# Side-chain recognition between a minibinder and a Neolewinella HD domain protein

The target is an HD domain-containing protein from Neolewinella.

Target sequence: MTFNPDLVQKAWLLAATYHEGQRYYTAVEGESLPYLTHLGAVLNEAQNALHYDRSLNPKLMLLCAILHDSLEDTAMTVETLKTTVGNKVLAGVQALTKDESLPTKREQMEDSINRILEQPREIAAVKLCDRICNISSAPPSYWTKEKKDAYREEARYILERLGPSCGYLRKRLAEKIEKY

Starting minibinder: RKGRKVTTKPPLTEAQADAAEDQLEELAEEAAEASGSGGSKKKFEVLRKLGSELRKFVRQLKKGAPVTEAELAAFSKKVEEYAAFVDELVAEQ

Structure prediction before any mutation:
Amino acid sequence: MTFNPDLVQKAWLLAATYHEGQRYYTAVEGESLPYLTHLGAVLNEAQNALHYDRSLNPKLMLLCAILHDSLEDTAMTVETLKTTVGNKVLAGVQALTKDESLPTKREQMEDSINRILEQPREIAAVKLCDRICNISSAPPSYWTKEKKDAYREEARYILERLGPSCGYLRKRLAEKIEKY
Amino acid sequence: RKGRKVTTKPPLTEAQADAAEDQLEELAEEAAEASGSGGSKKKFEVLRKLGSELRKFVRQLKKGAPVTEAELAAFSKKVEEYAAFVDELVAEQ
């Protein structure tokens, strides 16, 4: 067995350390949960995807799911990530990380999707897991209809571009978008 | 276009941070559009960097990151500078 559960645990503890103090806000204004709750939800989606698609690489999938926001949202460095989990996971997390030098959210999303598609399909699957988790809750109560509709359309775009990476997750995201 | 009202006070709630992020995105789009009309490349590059920095700060606030009074004051000042700089770039069209 080449899968190492101790490495996954190490990555989890590292993510918990670097995300400490961060909140994940629910649809109810002012209501939040520790950010680790979101990472746990993404990890759970990834575990289920591995069950239904046995050709996915568990090490790559789980480590990228745990660490997917580490470069974007924390002080974690490329060097720390590389030395902890290796170049292959680092490349996946980098593809999942938006390029802040691009001027608009639209360009940042398009660029990230293009880079994700250059990686092993597990990286696209992680993005699908993340979006499934984010769209599973009702939109924030203070959002306008226009903002809600734009979010749904962005999710449809992600589904179109990345859905072929995993049929199980494709179906799940499509169902969540329909209910949103 | 007449001068715009941009929120210069630090956001205190999730909804306020979300609205601030929207305003910063709108300014970034205006700057990019104005630059495409023959505006200074160097001015746009400075604006792009400042806009990116401000959006990153707001994103951290949305995640509940602790911030100092000094950081909030610096944010407010930079938002004023950013908005003024964008207005200047747009006016050069």

Every structure and every effect on binding described here is a computational prediction, not a measurement.

## The two binder helices

The first step is D18L. Asp18, in the binder's first helix, packs against the target's Tyr142, hydrogen-bonds to Trp143 and forms a salt bridge with Lys147. The variant underperforms the starting design in silico, and no reliable complex is predicted. Leucine is close to aspartate in size but can neither accept a hydrogen bond nor pair with lysine, which probably explains the loss. The starting sequence remains the working design.

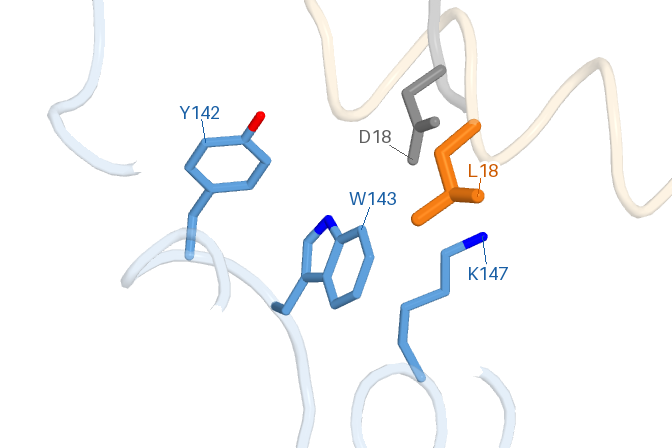
D18L beside target Tyr142, Trp143 and Lys147, with the old side chain in gray, the new one in orange and target residues in blue. Dashes in these pictures mark polar contacts in a single prediction; some don't hold up in repeat predictions, and the text doesn't count them.

E25P acts further along the same helix, where Glu25 rests against the target's Lys105. In silico it underperforms by a wide margin, and the binder's placement becomes uncertain. Proline lacks the backbone NH needed within a helix, so it may distort this segment as well as removing an acid near a lysine.

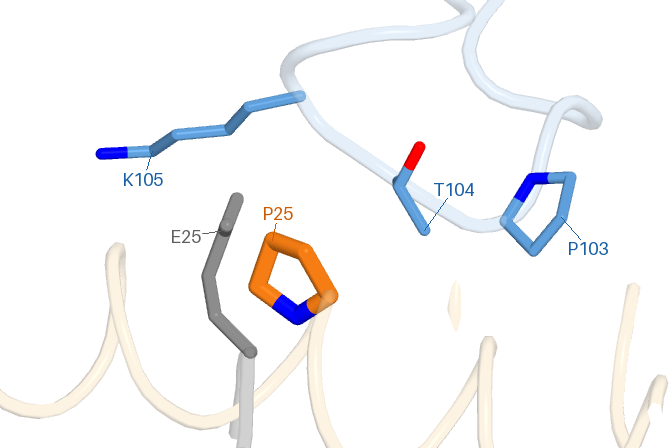
E25P with target Pro103, Thr104 and Lys105.

R55L+K63N changes the second helix. Arg55 only grazes the target's Glu100, Leu102, Pro103 and Gln108. Lys63 packs against target Gln22 and Asp73, forms a salt bridge with the latter, and makes a backbone-to-backbone hydrogen bond with Arg23. The pair underperforms heavily in silico, yielding no dependable binding arrangement. Both replacements are shorter and uncharged and may fail to reach their partners, but their effects cannot be separated.

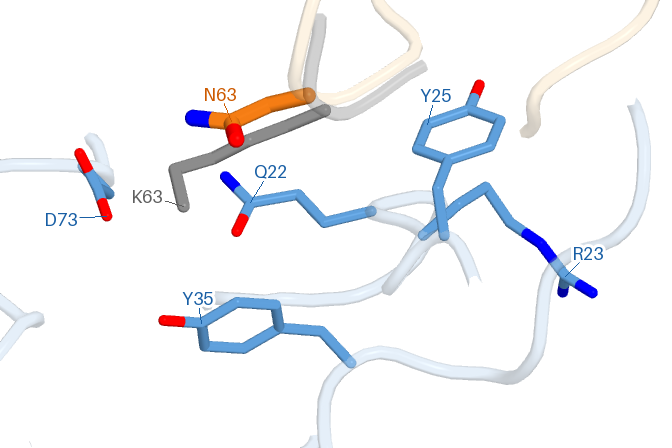
K63N with target Gln22, Arg23, Tyr25, Tyr35 and Asp73.

Next comes E14D+G64D. Binder Glu14 lies against the target's Tyr25 and Tyr142 and hydrogen-bonds to Tyr142, while Gly64, in a loop, brushes target Gly21, Arg23 and Tyr25. This variant underperforms in silico, with no trustworthy model of the complex. Aspartate may be too short at position 14, or the loop may need the conformational freedom of glycine.

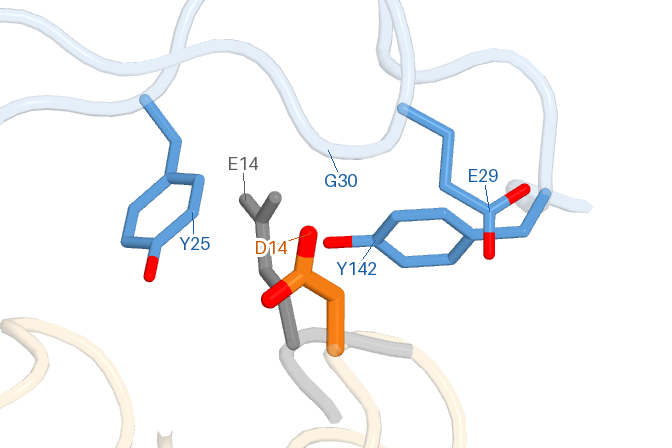
E14D with target Tyr25, Glu29, Gly30 and Tyr142.

In R59P, the binder residue replaced is an arginine that forms salt bridges with two target acids, Asp73 and Glu100. The design underperforms severely in silico and is no longer placed with confidence. Proline removes the charge and probably disturbs the second helix too, so the step does not reveal how much the salt bridges alone are worth.

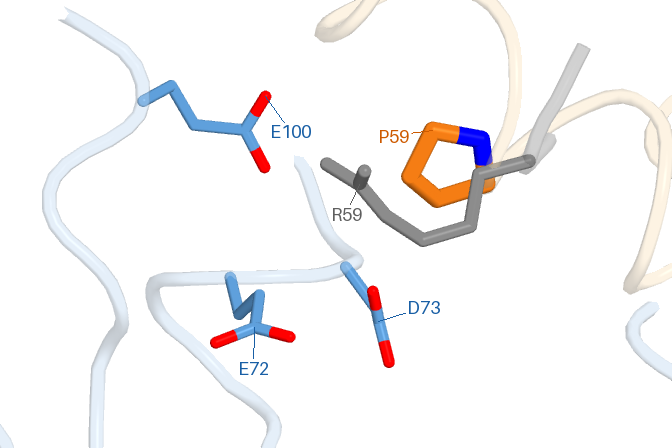
R59P with target Glu72, Asp73 and Glu100.

## Around the target's Lys147 and its tyrosines

D22E lengthens binder Asp22, another salt-bridge partner of the target's Lys147, by one methylene. It underperforms in silico, and the prediction settles on no convincing complex. Since the charge is unchanged, the likely issue is where the carboxylate sits, or the extra flexibility of glutamate. None of the substitutions so far is retained.

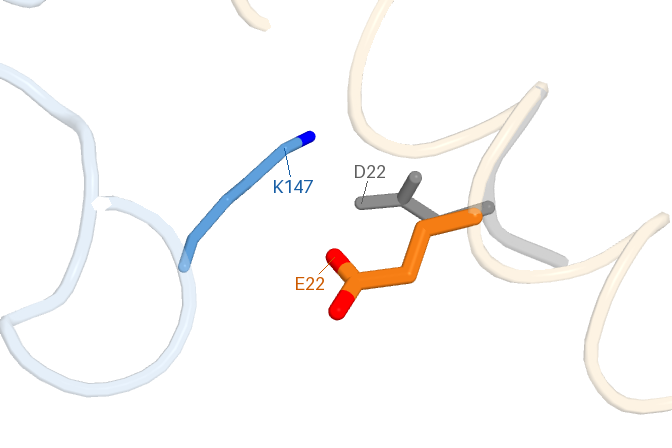
D22E with target Lys147.

A15V enlarges Ala15, a first-helix residue that touches the target's Tyr142. In silico, the variant outperforms the working design and takes its place. Val15 keeps the tyrosine contact and also reaches target Glu29, while binder Phe44 now meets target Pro103. A compact, branched hydrocarbon plausibly fills the space beside the aromatic ring better than a methyl group does.

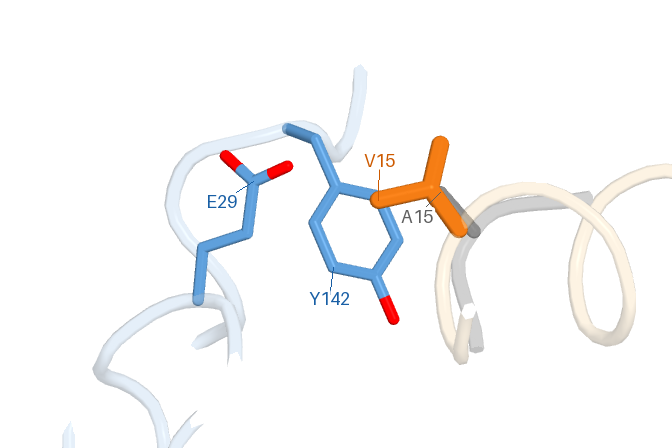
A15V with target Glu29 and Tyr142.

The following step is T8K+E14Y. Thr8 sits in a binder loop without lasting target contact. Glu14, in the current model, packs against target Tyr25 and Tyr142 and hydrogen-bonds to the backbone of Gly30. The pair outperforms the working design in silico, and both substitutions are carried forward.

Lys8 likewise stays clear of the target. Tyr14 keeps only the Tyr25 contact, and binder Asp18 no longer packs against Tyr142. The gain thus comes with fewer contacts. An aromatic ring may suit Tyr25 better than an acid does, though this step alone cannot assign the credit.

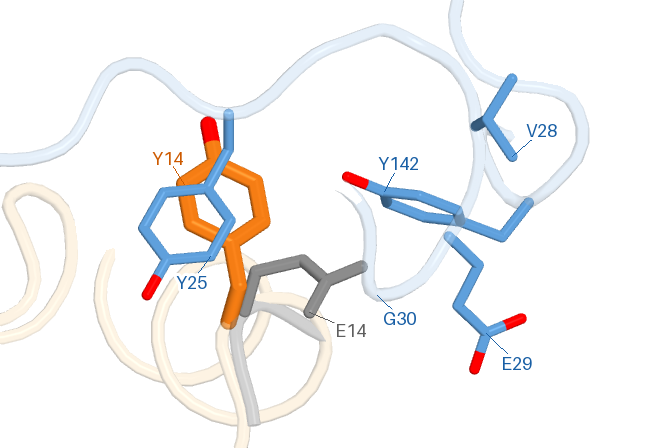
E14Y with target Tyr25, Val28, Glu29, Gly30 and Tyr142.

K62W places a tryptophan in the second helix, where Lys62 skims the target's Arg23 and Tyr25. The result underperforms markedly in silico and is set aside. Trp62 makes only glancing contact with those residues and with Tyr142. Binder Arg59 gains a contact with target Glu72, but Val15 loses Glu29, Phe44 loses Pro103, and Arg48 loses its hydrogen bond to the Ser101 backbone. The bulky ring seems to shift the binder without finding a pocket of its own.

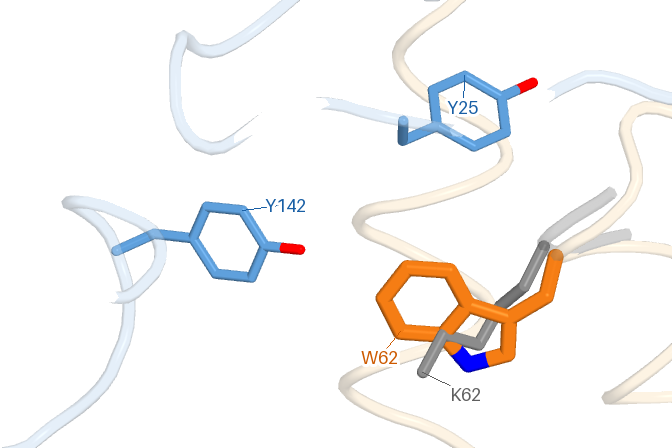
K62W with target Tyr25 and Tyr142.

Y14E returns glutamate to binder position 14, where tyrosine lies against the target's Tyr25, and leaves Lys8 in place. The reversion underperforms in silico, so Tyr14 stays. Glu14 keeps the Tyr25 contact and recovers both Tyr142 and the Gly30 hydrogen bond. Binder Asp18 again packs against Tyr142, and Arg55 bonds to the target's Leu102 backbone.

This isolates tyrosine as the preferred residue, although the added contacts would suggest otherwise. One possible reason is the cost of partly burying a carboxylate close to the target's acidic Glu29.

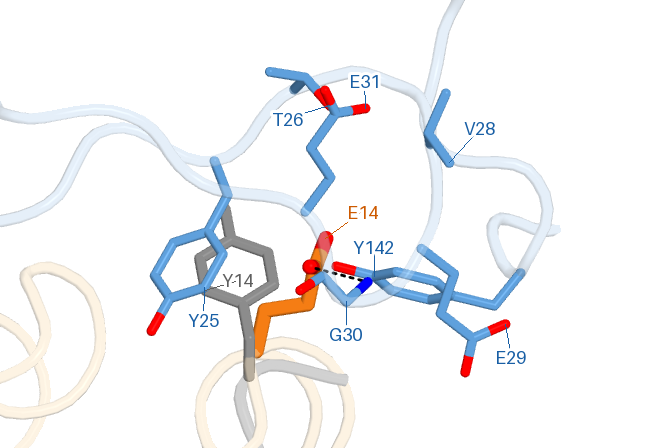
Y14E with target Tyr25, Glu29, Gly30 and Tyr142.

## The first helix along Lys105 and Trp143

E25Q+A28S alters two binder residues facing the target's Pro103–Lys105 stretch. Glu25 packs against Lys105 and hydrogen-bonds to its backbone, while Ala28 lightly touches Pro103 and Thr104. Together the substitutions underperform substantially in silico.

Gln25 preserves both interactions, and Ser28 bonds to the Pro103 backbone and packs against Thr104. Binder Arg55 also bonds to the Leu102 backbone, but Glu21 loses its salt bridge with Lys105. Reduced negative charge near that lysine may outweigh the new hydrogen bonds, or serine may weaken the helix.

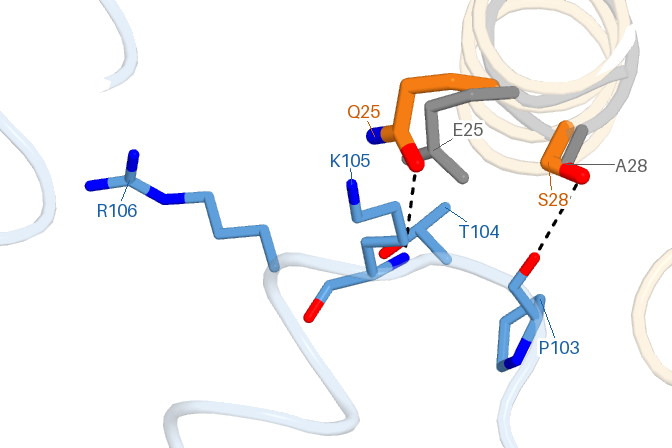
E25Q+A28S with target Pro103, Thr104, Lys105 and Arg106.

D18E+E21F replaces two binder acids: Asp18, which engages the target's Trp143 and Lys147, and Glu21, which pairs with Lys105. In silico the combination falls far short of the working design, and no credible complex emerges. Phenylalanine cannot form a salt bridge, and a longer acid at position 18 may overshoot its partners. Either could be responsible.

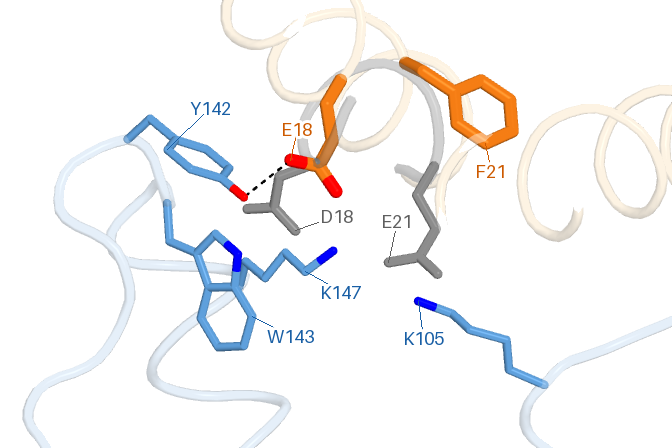
D18E+E21F with target Lys105, Tyr142, Trp143 and Lys147.

D18S addresses Asp18 alone, with its hydrogen bond to target Trp143 and its salt bridge to Lys147. The variant underperforms sharply in silico. Ser18 hydrogen-bonds to Lys147, but the charge pairing and the Trp143 bond are gone, and new contacts from binder Ser52 and Arg55 to target Glu100 and Leu102 do not compensate. Taken with the leucine and glutamate variants, this suggests a need for a short carboxylate that serves both partners at once. The working design still differs from the start only by Lys8, Tyr14 and Val15.

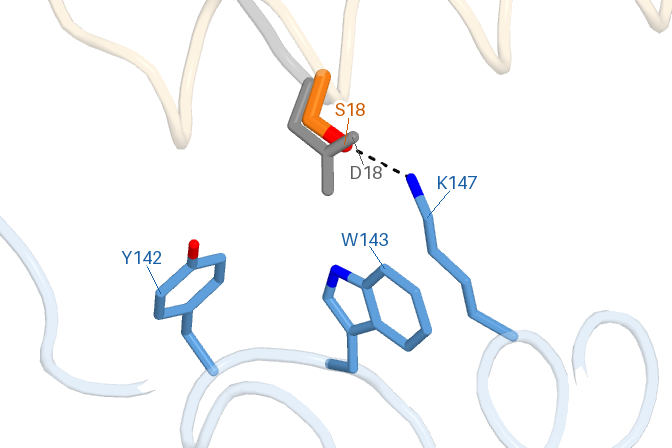
D18S with target Tyr142, Trp143 and Lys147.

## The Gln22–Tyr35 patch and the flanking loops

P11Y+K63L involves both helices. Binder Pro11 has no persistent target contact. Lys63 packs against target Gln22 and Asp73, hydrogen-bonds to Tyr35, forms a salt bridge with Asp73 and keeps its backbone bond to Arg23. The double substitution outperforms in silico and becomes the working design.

Tyr11 lies against the target's Glu29 and Gly30, while Val15 gives up Glu29. Leu63 packs against Gln22, Tyr35 and Asp73 and retains the backbone bond, and binder Arg55 bonds to the Leu102 backbone. The lysine's salt bridge is therefore dispensable in this combination. Added packing at either position could explain the gain.

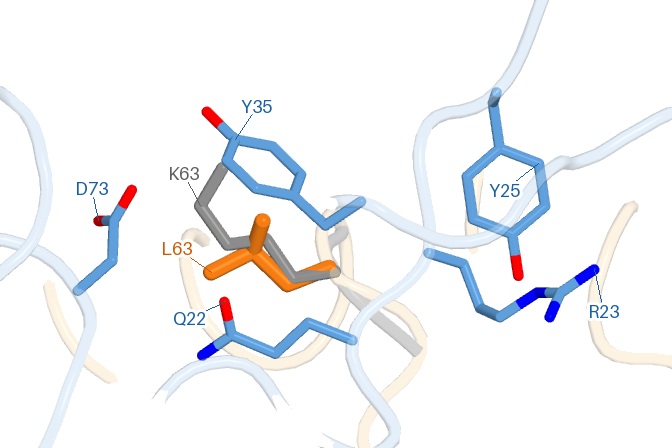
K63L with target Gln22, Arg23, Tyr25, Tyr35 and Asp73.

S52Y exchanges binder Ser52, hydrogen-bonded to the backbone of target Glu100, for a much larger residue. The variant performs about level with the working design in silico and is not adopted. Tyr52 packs against Glu100, binder Arg55 picks up a bond to that residue's backbone, and Lys56 loses its contact there. The interactions appear to be redistributed with little net benefit.

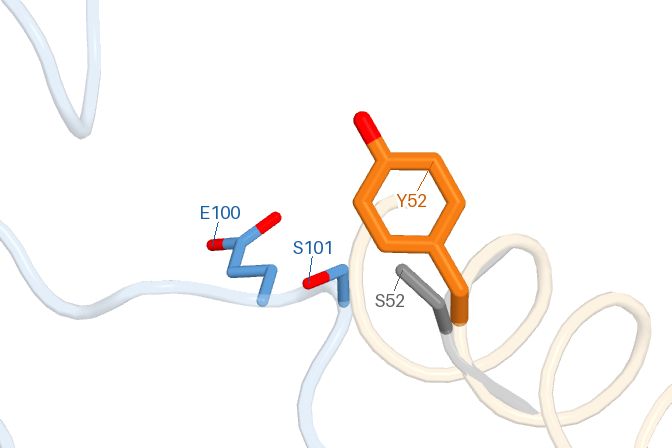
S52Y with target Glu100 and Ser101.

In V15W+Q60N, the outgoing binder residues are Val15, which packs against target Tyr142, and Gln60, which just reaches Gln22 and Asp73. This design underperforms in silico. Trp15 still meets Tyr142 but finds no further partner, and Asn60 has no lasting target contact. Tryptophan may exceed the space that valine fills, although the change at position 60 could also contribute.

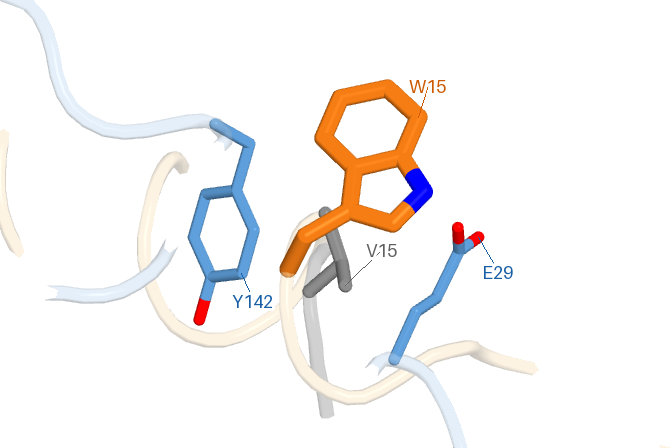
V15W with target Glu29 and Tyr142.

Y14E+L63K restores two starting residues, replacing Tyr14 against the target's Tyr25 and Leu63 against Gln22, Tyr35 and Asp73. It underperforms by a large margin in silico.

Glu14 regains Tyr142 and the Gly30 hydrogen bond, and Lys63 regains its Tyr35 hydrogen bond and Asp73 salt bridge. Binder Val15 and Ala32 also touch target Glu29 and Pro103, respectively. However, Tyr11 leaves the Glu29–Gly30 loop, and binder Glu21 loses its salt bridge with Lys105. The drop exceeds that of Y14E alone, hinting that Leu63 helps, though the two steps start from different designs.

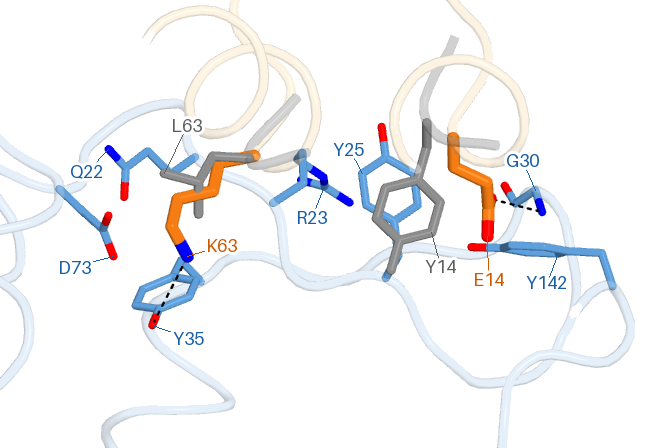
Y14E+L63K with target Gln22, Arg23, Tyr25, Gly30, Tyr35, Asp73 and Tyr142.

L63M substitutes one hydrophobic residue for another at the binder position that covers target Gln22, Tyr35 and Asp73. Methionine underperforms leucine in silico. Met63 keeps the same partners and the backbone bond to Arg23, yet binder Tyr11 loses its hold on Glu29 and Gly30. The local contacts do not explain the result. Branched leucine may fix the binder's orientation better than flexible methionine.

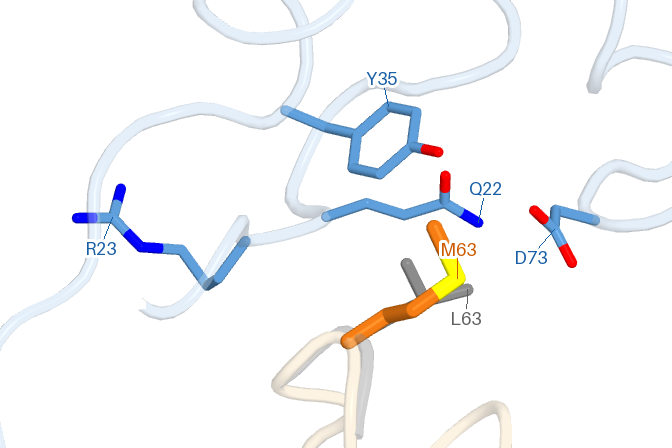
L63M with target Gln22, Arg23, Tyr35 and Asp73.

## The assembled interface

The best design carries T8K+P11Y+E14Y+A15V+K63L. It far outperforms the starting design in silico, and its interface is predicted with confidence.

Final minibinder: RKGRKVTKKPYLTYVQADAAEDQLEELAEEAAEASGSGGSKKKFEVLRKLGSELRKFVRQLKLGAPVTEAELAAFSKKVEEYAAFVDELVAEQ

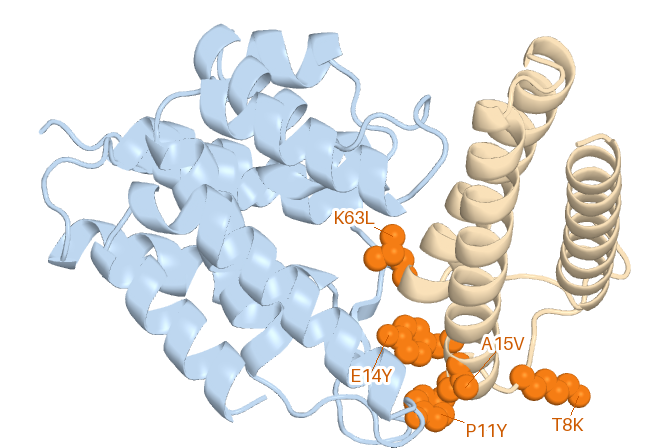
The final complex, with the target in pale blue, the binder in pale orange and side chains that differ from the start as orange spheres.

On the binder's first helix, the predictions favor a hydrophobic and aromatic cluster followed by a run of acids. Tyr14 meets the target's Tyr25 and compact Val15 meets Tyr142, each supported by a single substitution. Tyr11 covers target Glu29 and Gly30, although its own contribution is not isolated. Aspartate is favored at position 18, for target Trp143 and Lys147, and at position 22, for Lys147. Binder Glu21 and Glu25 engage target Lys105, and every variant that replaces either is predicted to bind less well.

On the second helix, binder Arg48, Ser52, Arg55 and Lys56 hold the target's Glu100–Pro103 loop, largely through hydrogen bonds to its backbone, with position 52 also tolerating tyrosine. Arg59 supplies a positive charge for target Asp73. Leucine is the favored residue at position 63, packing against target Gln22, Tyr35 and Asp73 while its backbone bonds to Arg23.

The predictions disfavor proline within these helices, neutralizing or lengthening the acids that face Lys147, and tryptophan at position 62 and possibly 15. They also caution against trading the packing residues at positions 14 and 63 for charged ones, even when the trade adds hydrogen bonds or a salt bridge.